Engineer: The most distinctive feature of this site is an arginine-aspartate-arginine run, where a helix of the target ends and a loop begins. The target is a transposase from Alphaproteobacteria, possibly only one domain of it, and the binder is an antibody Fv.
Target: MLRRLLAQRLAQIERQVARVEATMHALVASDAEPVARLDILVSIPGISIASATALLADMPELGAITGKEAAALAGLAPMSRQSGQWQGQERIQGGRRAVRQALFMPTLCAIQHKSAARAKFEDLVQAGKPRKVAVTAVMRKLIVLANALLRDRLKWAPEPA
Starting HC and LC: VH: EVQLLESGGGLVQPGGSLRLSCAASGFTISGYSMSWVRQAPGKGLELVSDIKIKLRNYATYYSDSVKDRFTISRDDSKNTLYLQMNSLRAEDTAVYYCTVPLFYNGDYWGQGTLVTVSS VL: DIQLTQSPSSLSASVGDRVTITCRASQSLIYAFLNNLHWYQQKPGKAPKLLIYRASTLQSGVPSRFSGSGSGTDFTLTISSLQPEDFATYYCQHRGDYGATFGGGTKVEIK

Structure prediction before any mutation:
Amino acid sequence: MLRRLLAQRLAQIERQVARVEATMHALVASDAEPVARLDILVSIPGISIASATALLADMPELGAITGKEAAALAGLAPMSRQSGQWQGQERIQGGRRAVRQALFMPTLCAIQHKSAARAKFEDLVQAGKPRKVAVTAVMRKLIVLANALLRDRLKWAPEPA
Amino acid sequence: EVQLLESGGGLVQPGGSLRLSCAASGFTISGYSMSWVRQAPGKGLELVSDIKIKLRNYATYYSDSVKDRFTISRDDSKNTLYLQMNSLRAEDTAVYYCTVPLFYNGDYWGQGTLVTVSS
Amino acid sequence: DIQLTQSPSSLSASVGDRVTITCRASQSLIYAFLNNLHWYQQKPGKAPKLLIYRASTLQSGVPSRFSGSGSGTDFTLTISSLQPEDFATYYCQHRGDYGATFGGGTKVEIK
């Protein structure tokens, strides 16, 4: 049991290292714009270089789409599986699992610190939402945030008091 | 050094056409959304049009005041943004700015090109 | 559509004065935890220059006498001690997924 969990963690780390190395090779071969995108994402509290690399690798359109499209492509859109007015849209992808995995730890980190993300999480739980639903809602806000920062070429900045 | 240089402005009669160009240097435009913003004499700033990158199939946005008369386009191989202006009216008289958000906490604006529509 | 209302439309002030300019949005500009409201300075004959982004963050190279505050729908640009180079027109701006909206501008003139 424990030995199997360590092997799974090691494999995960190795895949993330390979993604970071591939991104760094691309950055060395190109101008400064790809470095700026990575640095913008890493500026978000809780997003590591590995998480940022995974986001850019698995959602290269990030920053060039709408916030709704980013959430839908990550499988985090609140109404993505509802029928009617949205028939024939994004339900088929079920989202990008790798993107959700890359956002999970940053989301938990954001909820643990005094922040707007924590406030949103607590409001949802107080309103009776399951904790998993509340985490997913914050995760959706984080991919929309990442999209907006890349769109504007602006780093994260702390909210004013 | 990053520079945006607009050209193609001038005097034109109502109903006429004009094509603006924005030549970029110091960076490649292919990774950036770009915009045209205008300012009529003594007036405020107004977004004219926006164009996305190739990954977004060069999707465009137009303000209602210019929709169906103006066409934004880009040639990434020439590092140039364009604005085709047709059916020009007196209210289109303005300085036209090319603008792009670039790197960390900034955007860039050209110096503008004046378009005057009068008889 | 989002509309931005600036006030005052113009003001006269002396060097050393504290100047306050407001911008009100027709709806909340909070988007993914960001206050998407930016402030620009424009001098006559020049292109606009970004001063403050996301309500309160100074752009690189902007003097510390400039500050921004506010959240959601109500925002303020403050110049703590007006300098001769600060006589200009100031615009607030919101940028969304598509398009952008500017406030009407506030002209700051020498008294």
């Amino acid at each position: 049991m424990l030995r199997r969990l360590l092997a799974q963690r090691l494999a995960q780390i190795e895949r993330q290292v390979a993604r970071v190395e591939a991104t760094m090779h691309a950055l060395v071969a190109s101008d400064a714009e790809p470095v700026a995108r990575l640095d913008i994402l890493v500026s978000i509290p809780g997003i590591s270089i590995a998480s940022a690399t995974a986001l850019l690798a698995d959602m290269p359109e990030l920053g060039a789409i709408t916030g709704k499209e980013a959430a839908a492509l990550a499988g985090l859109a609140p109404m993505s599986r509802q029928s009617g007015q949205w028939q024939g849209q994004e339900r088929i992808q079920g989202g990008r699992r790798a993107v959700r995995q890359a956002l999970f730890m940053p989301t938990l980190c954001a909820i643990q610190h005094k922040s707007a993300a924590r406030a949103k999480f607590e409001d949802l739980v107080q309103a009776g939402k399951p904790r998993k639903v509340a985490v997913t809602a914050v995760m959706r806000k984080l991919i929309v945030l990442a999209n907006a920062l890349l769109r504007d070429r602006l780093k994260w900045a702390p909210e004013p008091a | 050094e990053v520079q945006l240089l607009e050209s193609g402005g001038g005097l034109v009669q109502p109903g006429g056409s004009l094509r603006l160009s924005c030549a970029a240097s110091g960076f490649t435009i292919s990774g950036y959304s770009m915009s045209w913003v205008r300012q009529a004499p003594g007036k405020g700033l107004e977004l004219v049009s926006d164009i996305k990158i190739k990954l977004r199939n060069y999707a465009t946005y137009y303000s209602d005041s210019v929709k169906d008369r103006f066409t934004i386009s880009r040639d990434d191989s020439k590092n140039t943004l364009y604005l085709q202006m047709n059916s020009l009216r007196a209210e289109d008289t303005a300085v036209y700015y090319c603008t792009v958000p670039l790197f960390y906490n900034g955007d860039y604006w050209g110096q503008g090109t004046l378009v005057t529509v009068s008889s | 559509d989002i509309q931005l209302t600036q006030s005052p439309s113009s003001l006269s002030a002396s060097v050393g004065d504290r100047v306050t300019i407001t911008c009100r949005a027709s709806q909340s500009l909070i988007y993914a935890f960001l206050n998407n409201l930016h402030w620009y300075q424009q001098k006559p004959g020049k292109a606009p220059k970004l001063l403050i982004y996301r309500a309160s963050t100074l752009q690189s190279g902007v003097p510390s006498r400039f500050s921004g505050s506010g959240s959601g729908t109500d925002f303020t640009l403050t110049i703590s001690s007006l300098q001769p180079e600060d006589f200009a027109t100031y615009y607030c701006q919101h940028r969304g997924d598509y398009g952008a909206t500017f406030g009407g501008g506030t002209k700051v003139e020498i008294k």
How does the parent sequence meet that run?

Analyst: The run is target R151, D152 and R153, numbering each chain sequentially. LC D97 forms a salt bridge with R151, and the backbones of LC R95 and G96 hydrogen-bond to it. HC G31, Y104 and N105 reach R153 through their backbones. Beside the run, LC A32, F33 and L34 cover the target helix around V144, while HC CDR2 meets the loop at E61 and A64. Structures and binding effects here are plausible, but they are computed, not measured.

Engineer: Predict the outcome of R to Y at position 54 of LC, in CDR2, on complex formation with the target.

Analyst: Complex formation is predicted to be favoured, so Y54 joins the parent sequence. R54's side chain hydrogen-bonds to the backbone of target K155. Y54 instead packs on L149, D152 and L154 and hydrogen-bonds to D152. LC N36 also gains a hydrogen bond to R151, while LC S56 loses its packing on P160. A likely reason is that tyrosine suits a patch that is part greasy, part acidic.

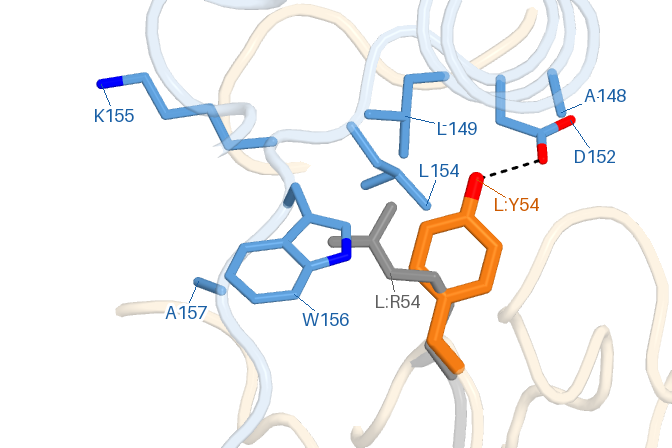
LC R to Y at position 54, with the old side chain in gray, the new one in orange and target residues including L149, D152 and L154 in blue. Only one of the repeated predictions is pictured each time, with dashes for its possible hydrogen bonds; the text counts only contacts that most of the models share.

Engineer: Could I trouble you to assess whether R to Y at position 95 of LC, in CDR3, makes a better or a worse binder?

Analyst: A worse binder, by prediction, so R95 stays. R95 holds target R151 with a backbone hydrogen bond. Y95 packs on R151 instead, and that backbone bond disappears. Nearby, N36 loses its bond to R151, D97 its bond to the backbone of G67, and Y98 its packing on T66. The new aromatic contact probably doesn't repay those losses.

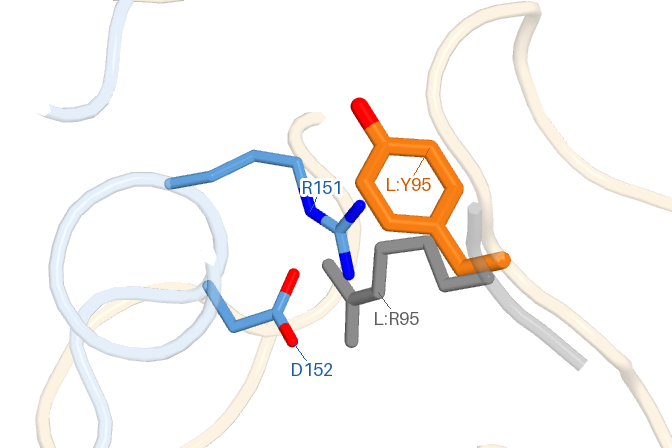
LC R to Y at position 95, drawn with target residues R151 and D152.

Engineer: True or false: P to Q at position 101 of HC, with Y to D at 31 and Y to Q at 53 of LC, strengthens binding to the target.

Analyst: False; binding is predicted to get much weaker, and the parent sequence stands. HC position 101 makes only marginal contact with R151 to R153 either way, and LC position 53 packs on L154 as either residue. The clearest local loss is at LC position 31: Y31 packs on V144 and hydrogen-bonds to the backbone of G67, whereas D31 has only slight contact with K141 and V144. The small, charged aspartate is probably a poor cover for V144, though the three changes can't be separated. The R151 bonds from N36 and R95 also go, despite new packing by HC F103 on I40 and R153.

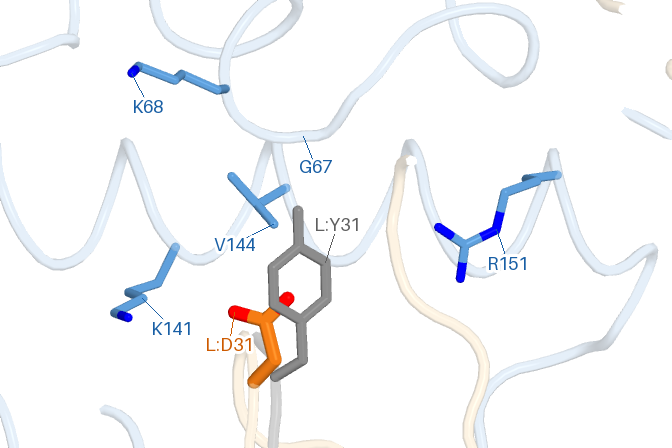
LC Y to D at position 31, drawn with target residues including G67, K141 and V144.

Engineer: Predict the outcome of Y to W at position 32 of HC, with R to Y at 95 and D to H at 97 of LC, on complex formation.

Analyst: Complex formation is predicted to be strongly disfavoured, and none of the three is kept. The model gives no reliable placement for this design, so only the old contacts can be discussed. HC Y32 packs on R153, R95 bonds to R151 through its backbone, and D97 pairs with R151 while also touching T66 and G67. Replacing D97 removes a negative charge facing an arginine, which may well hurt. Only the change at 95 has been seen alone, where it was also unfavourable.

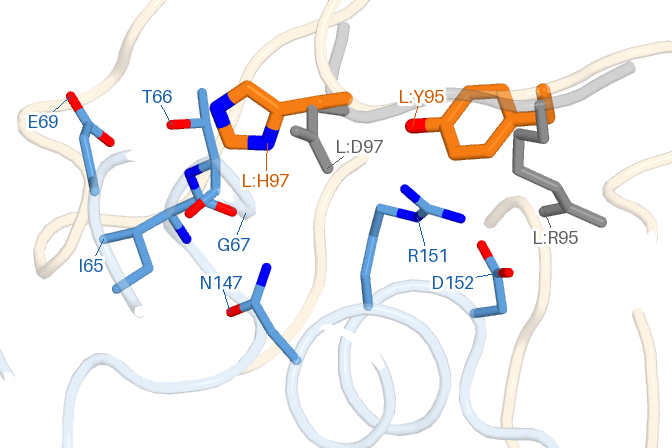
LC D to H at position 97 and R to Y at position 95, laid onto the earlier design's pose with target residues including T66, G67 and R151.

Engineer: Could you assess whether P to A at position 101 of HC, with A to L at 32 and F to M at 33 of LC, gives a better or a worse binder?

Analyst: A far worse binder, as predicted, so the parent sequence is unchanged. Again the pose is too uncertain to read new contacts. In the parent, A32 packs on V144 and L145, and F33 lies against A116, A117, K120 and K141. Both LC changes alter side-chain size against the target's helices, which may be the trouble, but this design can't say which change matters.

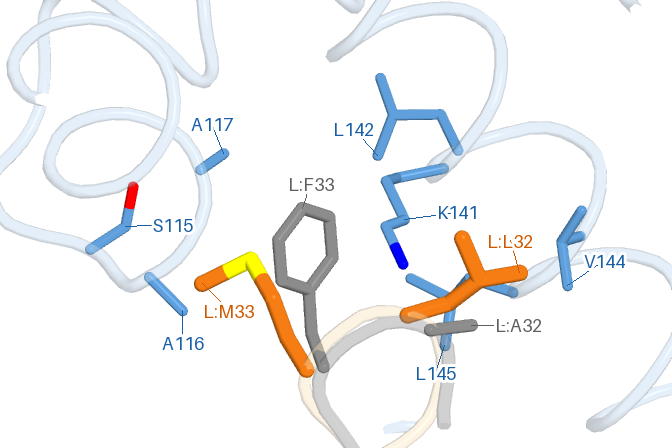
LC F to M at position 33 and A to L at position 32, laid onto the earlier design's pose with target residues including A116, K141, V144 and L145.

Engineer: True or false: A to Y at position 32 of LC, by itself, strengthens binding.

Analyst: False; binding is predicted to become much weaker, and A32 remains. The new pose isn't trustworthy, so the contacts don't show what fails. The likeliest explanation is size: alanine fits closely against V144 and L145, and tyrosine is far bulkier.

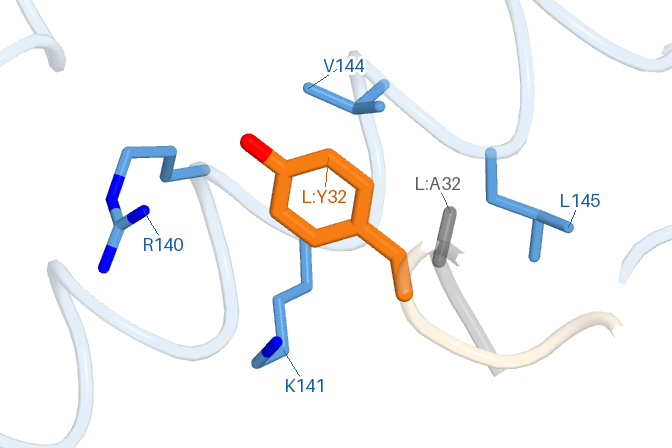
LC A to Y at position 32, drawn with target residues R140, K141, V144 and L145.

Engineer: Then predict the outcome of A to M at the same position, which is flexible and greasy rather than aromatic.

Analyst: Complex formation is predicted to be strongly disfavoured here too, and A32 stays. Once more there is no dependable pose. Since methionine is hydrophobic, a lack of greasiness is an unlikely cause; bulk is the simpler inference.

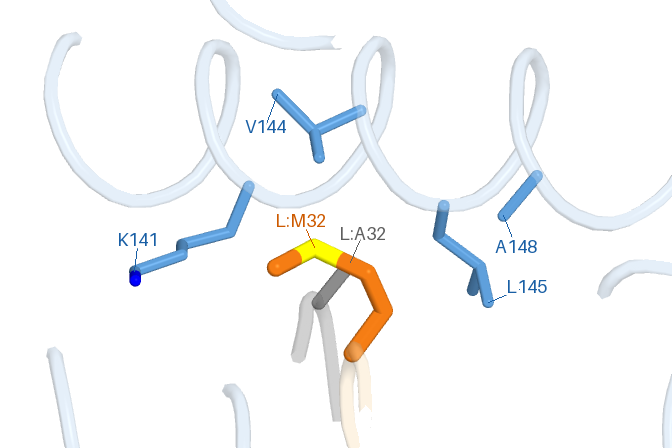
LC A to M at position 32, drawn with target residues K141, V144, L145 and A148.

Engineer: Would L to I at position 55 of HC, with Y to D at 31 and Y to R at 54 of LC, make a better or a worse binder?

Analyst: A worse one, according to the predictions, so all three are dropped. I55 still packs on E61 and adds P60. D31 again gives up the bond to G67 and most of the contact with V144. R54 forms a salt bridge with D152 and keeps L154, but loses L149. The R151 bonds from N36 and R95 vanish as well. Charge pairing at 54 apparently doesn't compensate for the lost contacts, though the changes are not isolated.

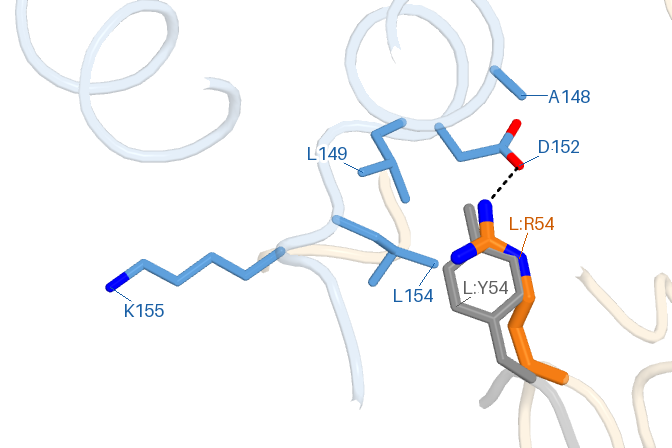
LC Y to R at position 54, drawn with target residues including L149, D152 and L154.

Engineer: True or false: L to N at position 55 of HC strengthens binding to the target.

Analyst: True, binding is predicted to improve, and N55 enters the parent sequence. L55 packs on E61, while N55 has no lasting contact of its own. Instead, HC F103 now packs on R37, I40 and R153. Polar asparagine may simply be more at ease than leucine beside an acidic residue, but the contacts only partly explain the gain.

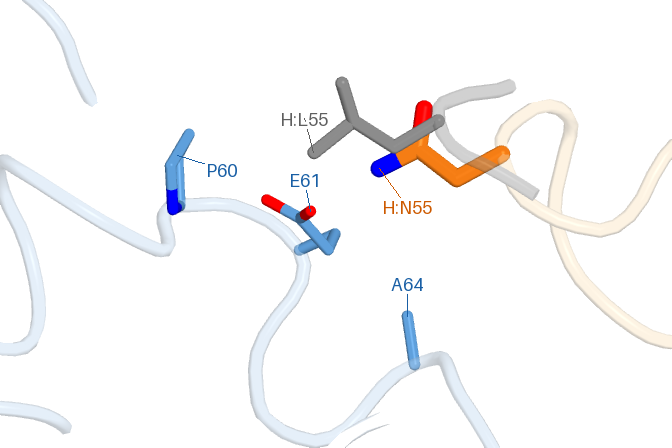
HC L to N at position 55, drawn with target residues P60, E61 and A64.

Engineer: Predict the outcome of N to D at position 36 of LC on complex formation.

Analyst: Complex formation is predicted to be disfavoured, so N36 stays. N36 hydrogen-bonds to R151. D36 makes a salt bridge with R151 but also puts a negative charge close to D152, and that repulsion probably offsets the gain. Elsewhere, HC Y104 gains packing on D39 and LC Y54 loses A157.

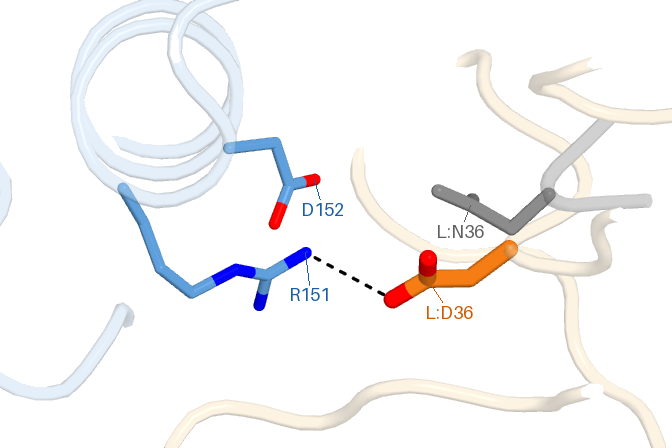
LC N to D at position 36, drawn with target residues R151 and D152.

Engineer: Could you assess R to N at position 56 of HC, with L to Y at 34 and G to S at 96 of LC: better or worse?

Analyst: Far worse, by prediction, and the parent sequence is retained. N56 keeps R56's bond to the backbone of A64 and its packing on I65, but not the packing on A64. Y34 keeps L145, loses L149, and gains bonds to W156 and the backbone of A157. Position 96 has little contact either way. HC F103 loses R37, I40 and R153, while P101 gains D152. Swapping greasy L34 for a bulkier, more polar residue may be costly, but the blame can't be assigned.

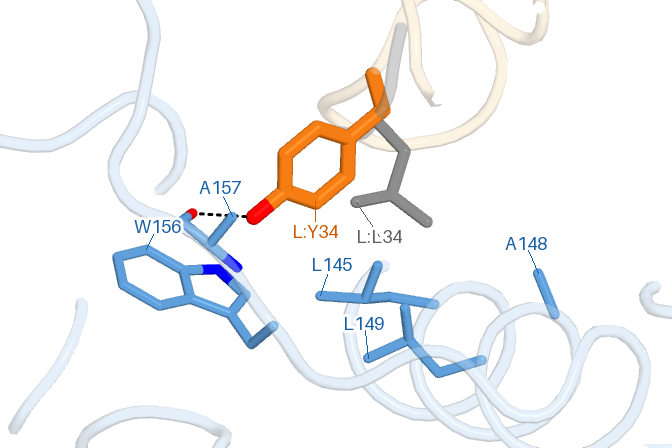
LC L to Y at position 34, drawn with target residues including L145, L149, W156 and A157.

Engineer: True or false: R to A at position 56 and F to G at 103 of HC, with G to S at 96 of LC, strengthens binding.

Analyst: True, binding is predicted to improve, and all three changes are carried forward. A56 keeps packing on A64 but gives up R56's backbone bond there and its contact with I65. F103 packs on E33, A36, R37, I40 and R153; G103 trades all that for a backbone-to-backbone hydrogen bond with D152. HC V100 gains a backbone bond to R153, L102 packs on D152, and N55 packs on E61, while G31 loses its bond to R153. S96 still has little contact. Perhaps the small glycine lets the loop's backbone come closer, but the three changes share the credit.

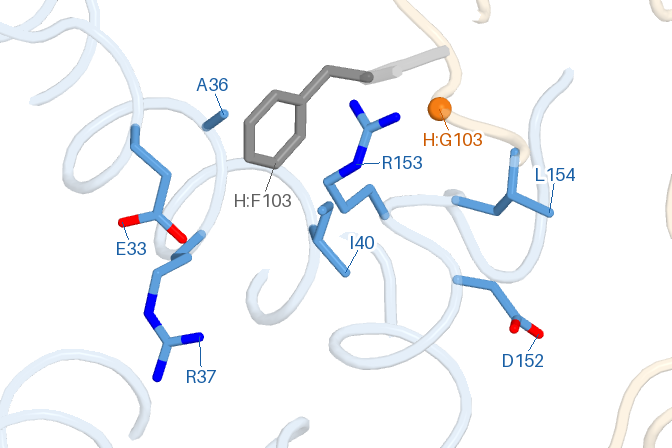
HC F to G at position 103, drawn with target residues including E33, I40, D152 and R153.

Engineer: Predict the outcome of Q to L at position 59 of LC, in CDR2.

Analyst: It is predicted to leave complex formation essentially unaffected, so Q59 stays. Neither residue has a lasting contact with the target, which fits the flat result.

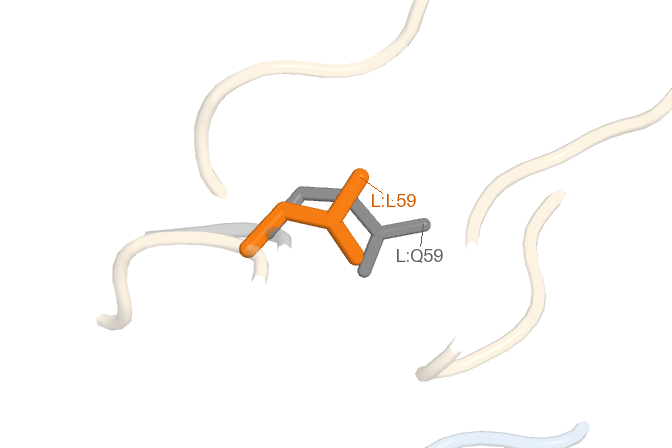
LC Q to L at position 59, with no target residue close enough to be drawn.

Engineer: Would L to M at position 102 and G to F at 103 of HC, with S to D at 96 of LC, give a better or a worse binder?

Analyst: A worse binder, the predictions say, and the parent sequence stands. L102 packs on D152 and L154 and bonds to R153 through its backbone; M102 hardly meets R153. F103 regains packing on E33 and A36 but loses the backbone bond to D152. V100 and P101 also lose their backbone bonds to R153, though G31 regains one. D96 adds little contact. The new aromatic packing probably doesn't cover the lost backbone bonds, with the three changes again unseparated.

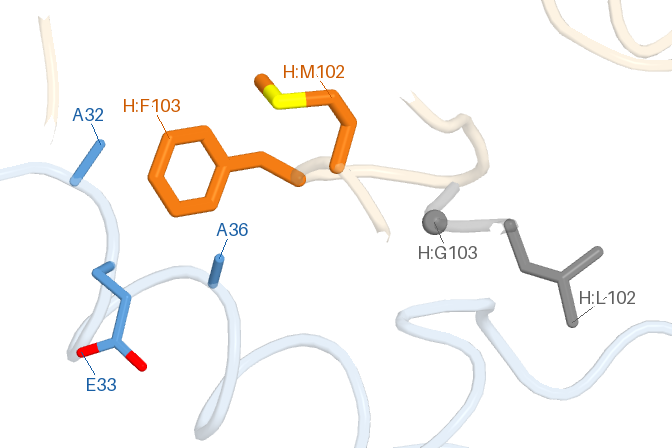
HC G to F at position 103 and L to M at position 102, with the old binder laid onto the new pose and target residues A32, E33 and A36 drawn.

Engineer: True or false: G to F at position 106 of HC strengthens binding.

Analyst: False; binding is predicted to be essentially unchanged, and G106 stays. Either residue has only marginal contact with R153, so even a large ring has little to act on.

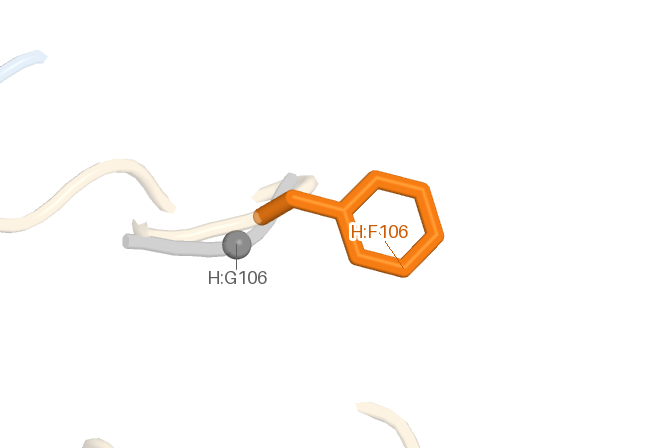
HC G to F at position 106, with no target residue close enough to be drawn.

Engineer: Which design stands as the overall best?

Analyst: The one with N55, A56 and G103 in HC and Y54 and S96 in LC. It is predicted to bind far better than the starting design.
Best HC and LC: VH: EVQLLESGGGLVQPGGSLRLSCAASGFTISGYSMSWVRQAPGKGLELVSDIKIKNANYATYYSDSVKDRFTISRDDSKNTLYLQMNSLRAEDTAVYYCTVPLGYNGDYWGQGTLVTVSS VL: DIQLTQSPSSLSASVGDRVTITCRASQSLIYAFLNNLHWYQQKPGKAPKLLIYYASTLQSGVPSRFSGSGSGTDFTLTISSLQPEDFATYYCQHRSDYGATFGGGTKVEIK

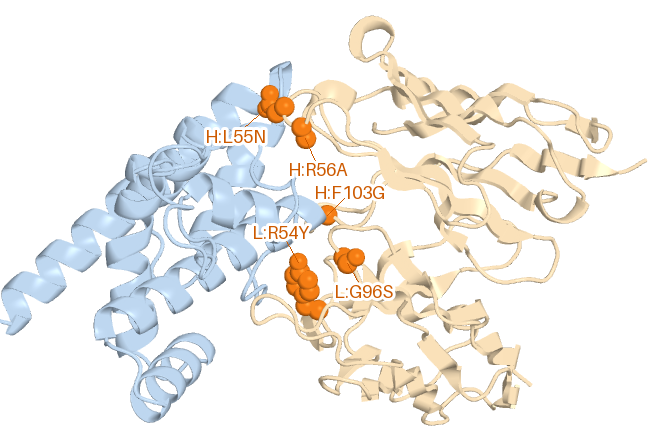
The whole final complex, with the target in pale blue, the binder in pale orange and the side chains that differ from the start as orange spheres.

Engineer: What does this target want from a binder?

Analyst: The predictions favor a small residue at LC position 32, against V144 and L145: tyrosine and methionine each fail there alone. Around it, keep F33 and L34 as greasy cover and Y31 over V144, though their replacements were only tried in combination. At LC 54, tyrosine looks best, packing on L149 and L154 while bonding to D152.

For R151, keep the backbone bond from LC R95, the neutral N36 and, more tentatively, the acidic D97. Avoid tyrosine at 95 and a negative charge at 36, where D152 is too near.

In HC, polar N55 is favoured beside E61. A56 and G103 arrive together with S96, so their separate worth is open, but the combination favours a CDR3 whose backbone bonds to D152 and R153, with L102 packing alongside. Avoid trading those bonds for bulk at 103. Changes at LC 59 and HC 106, which hardly meet the target, offer little.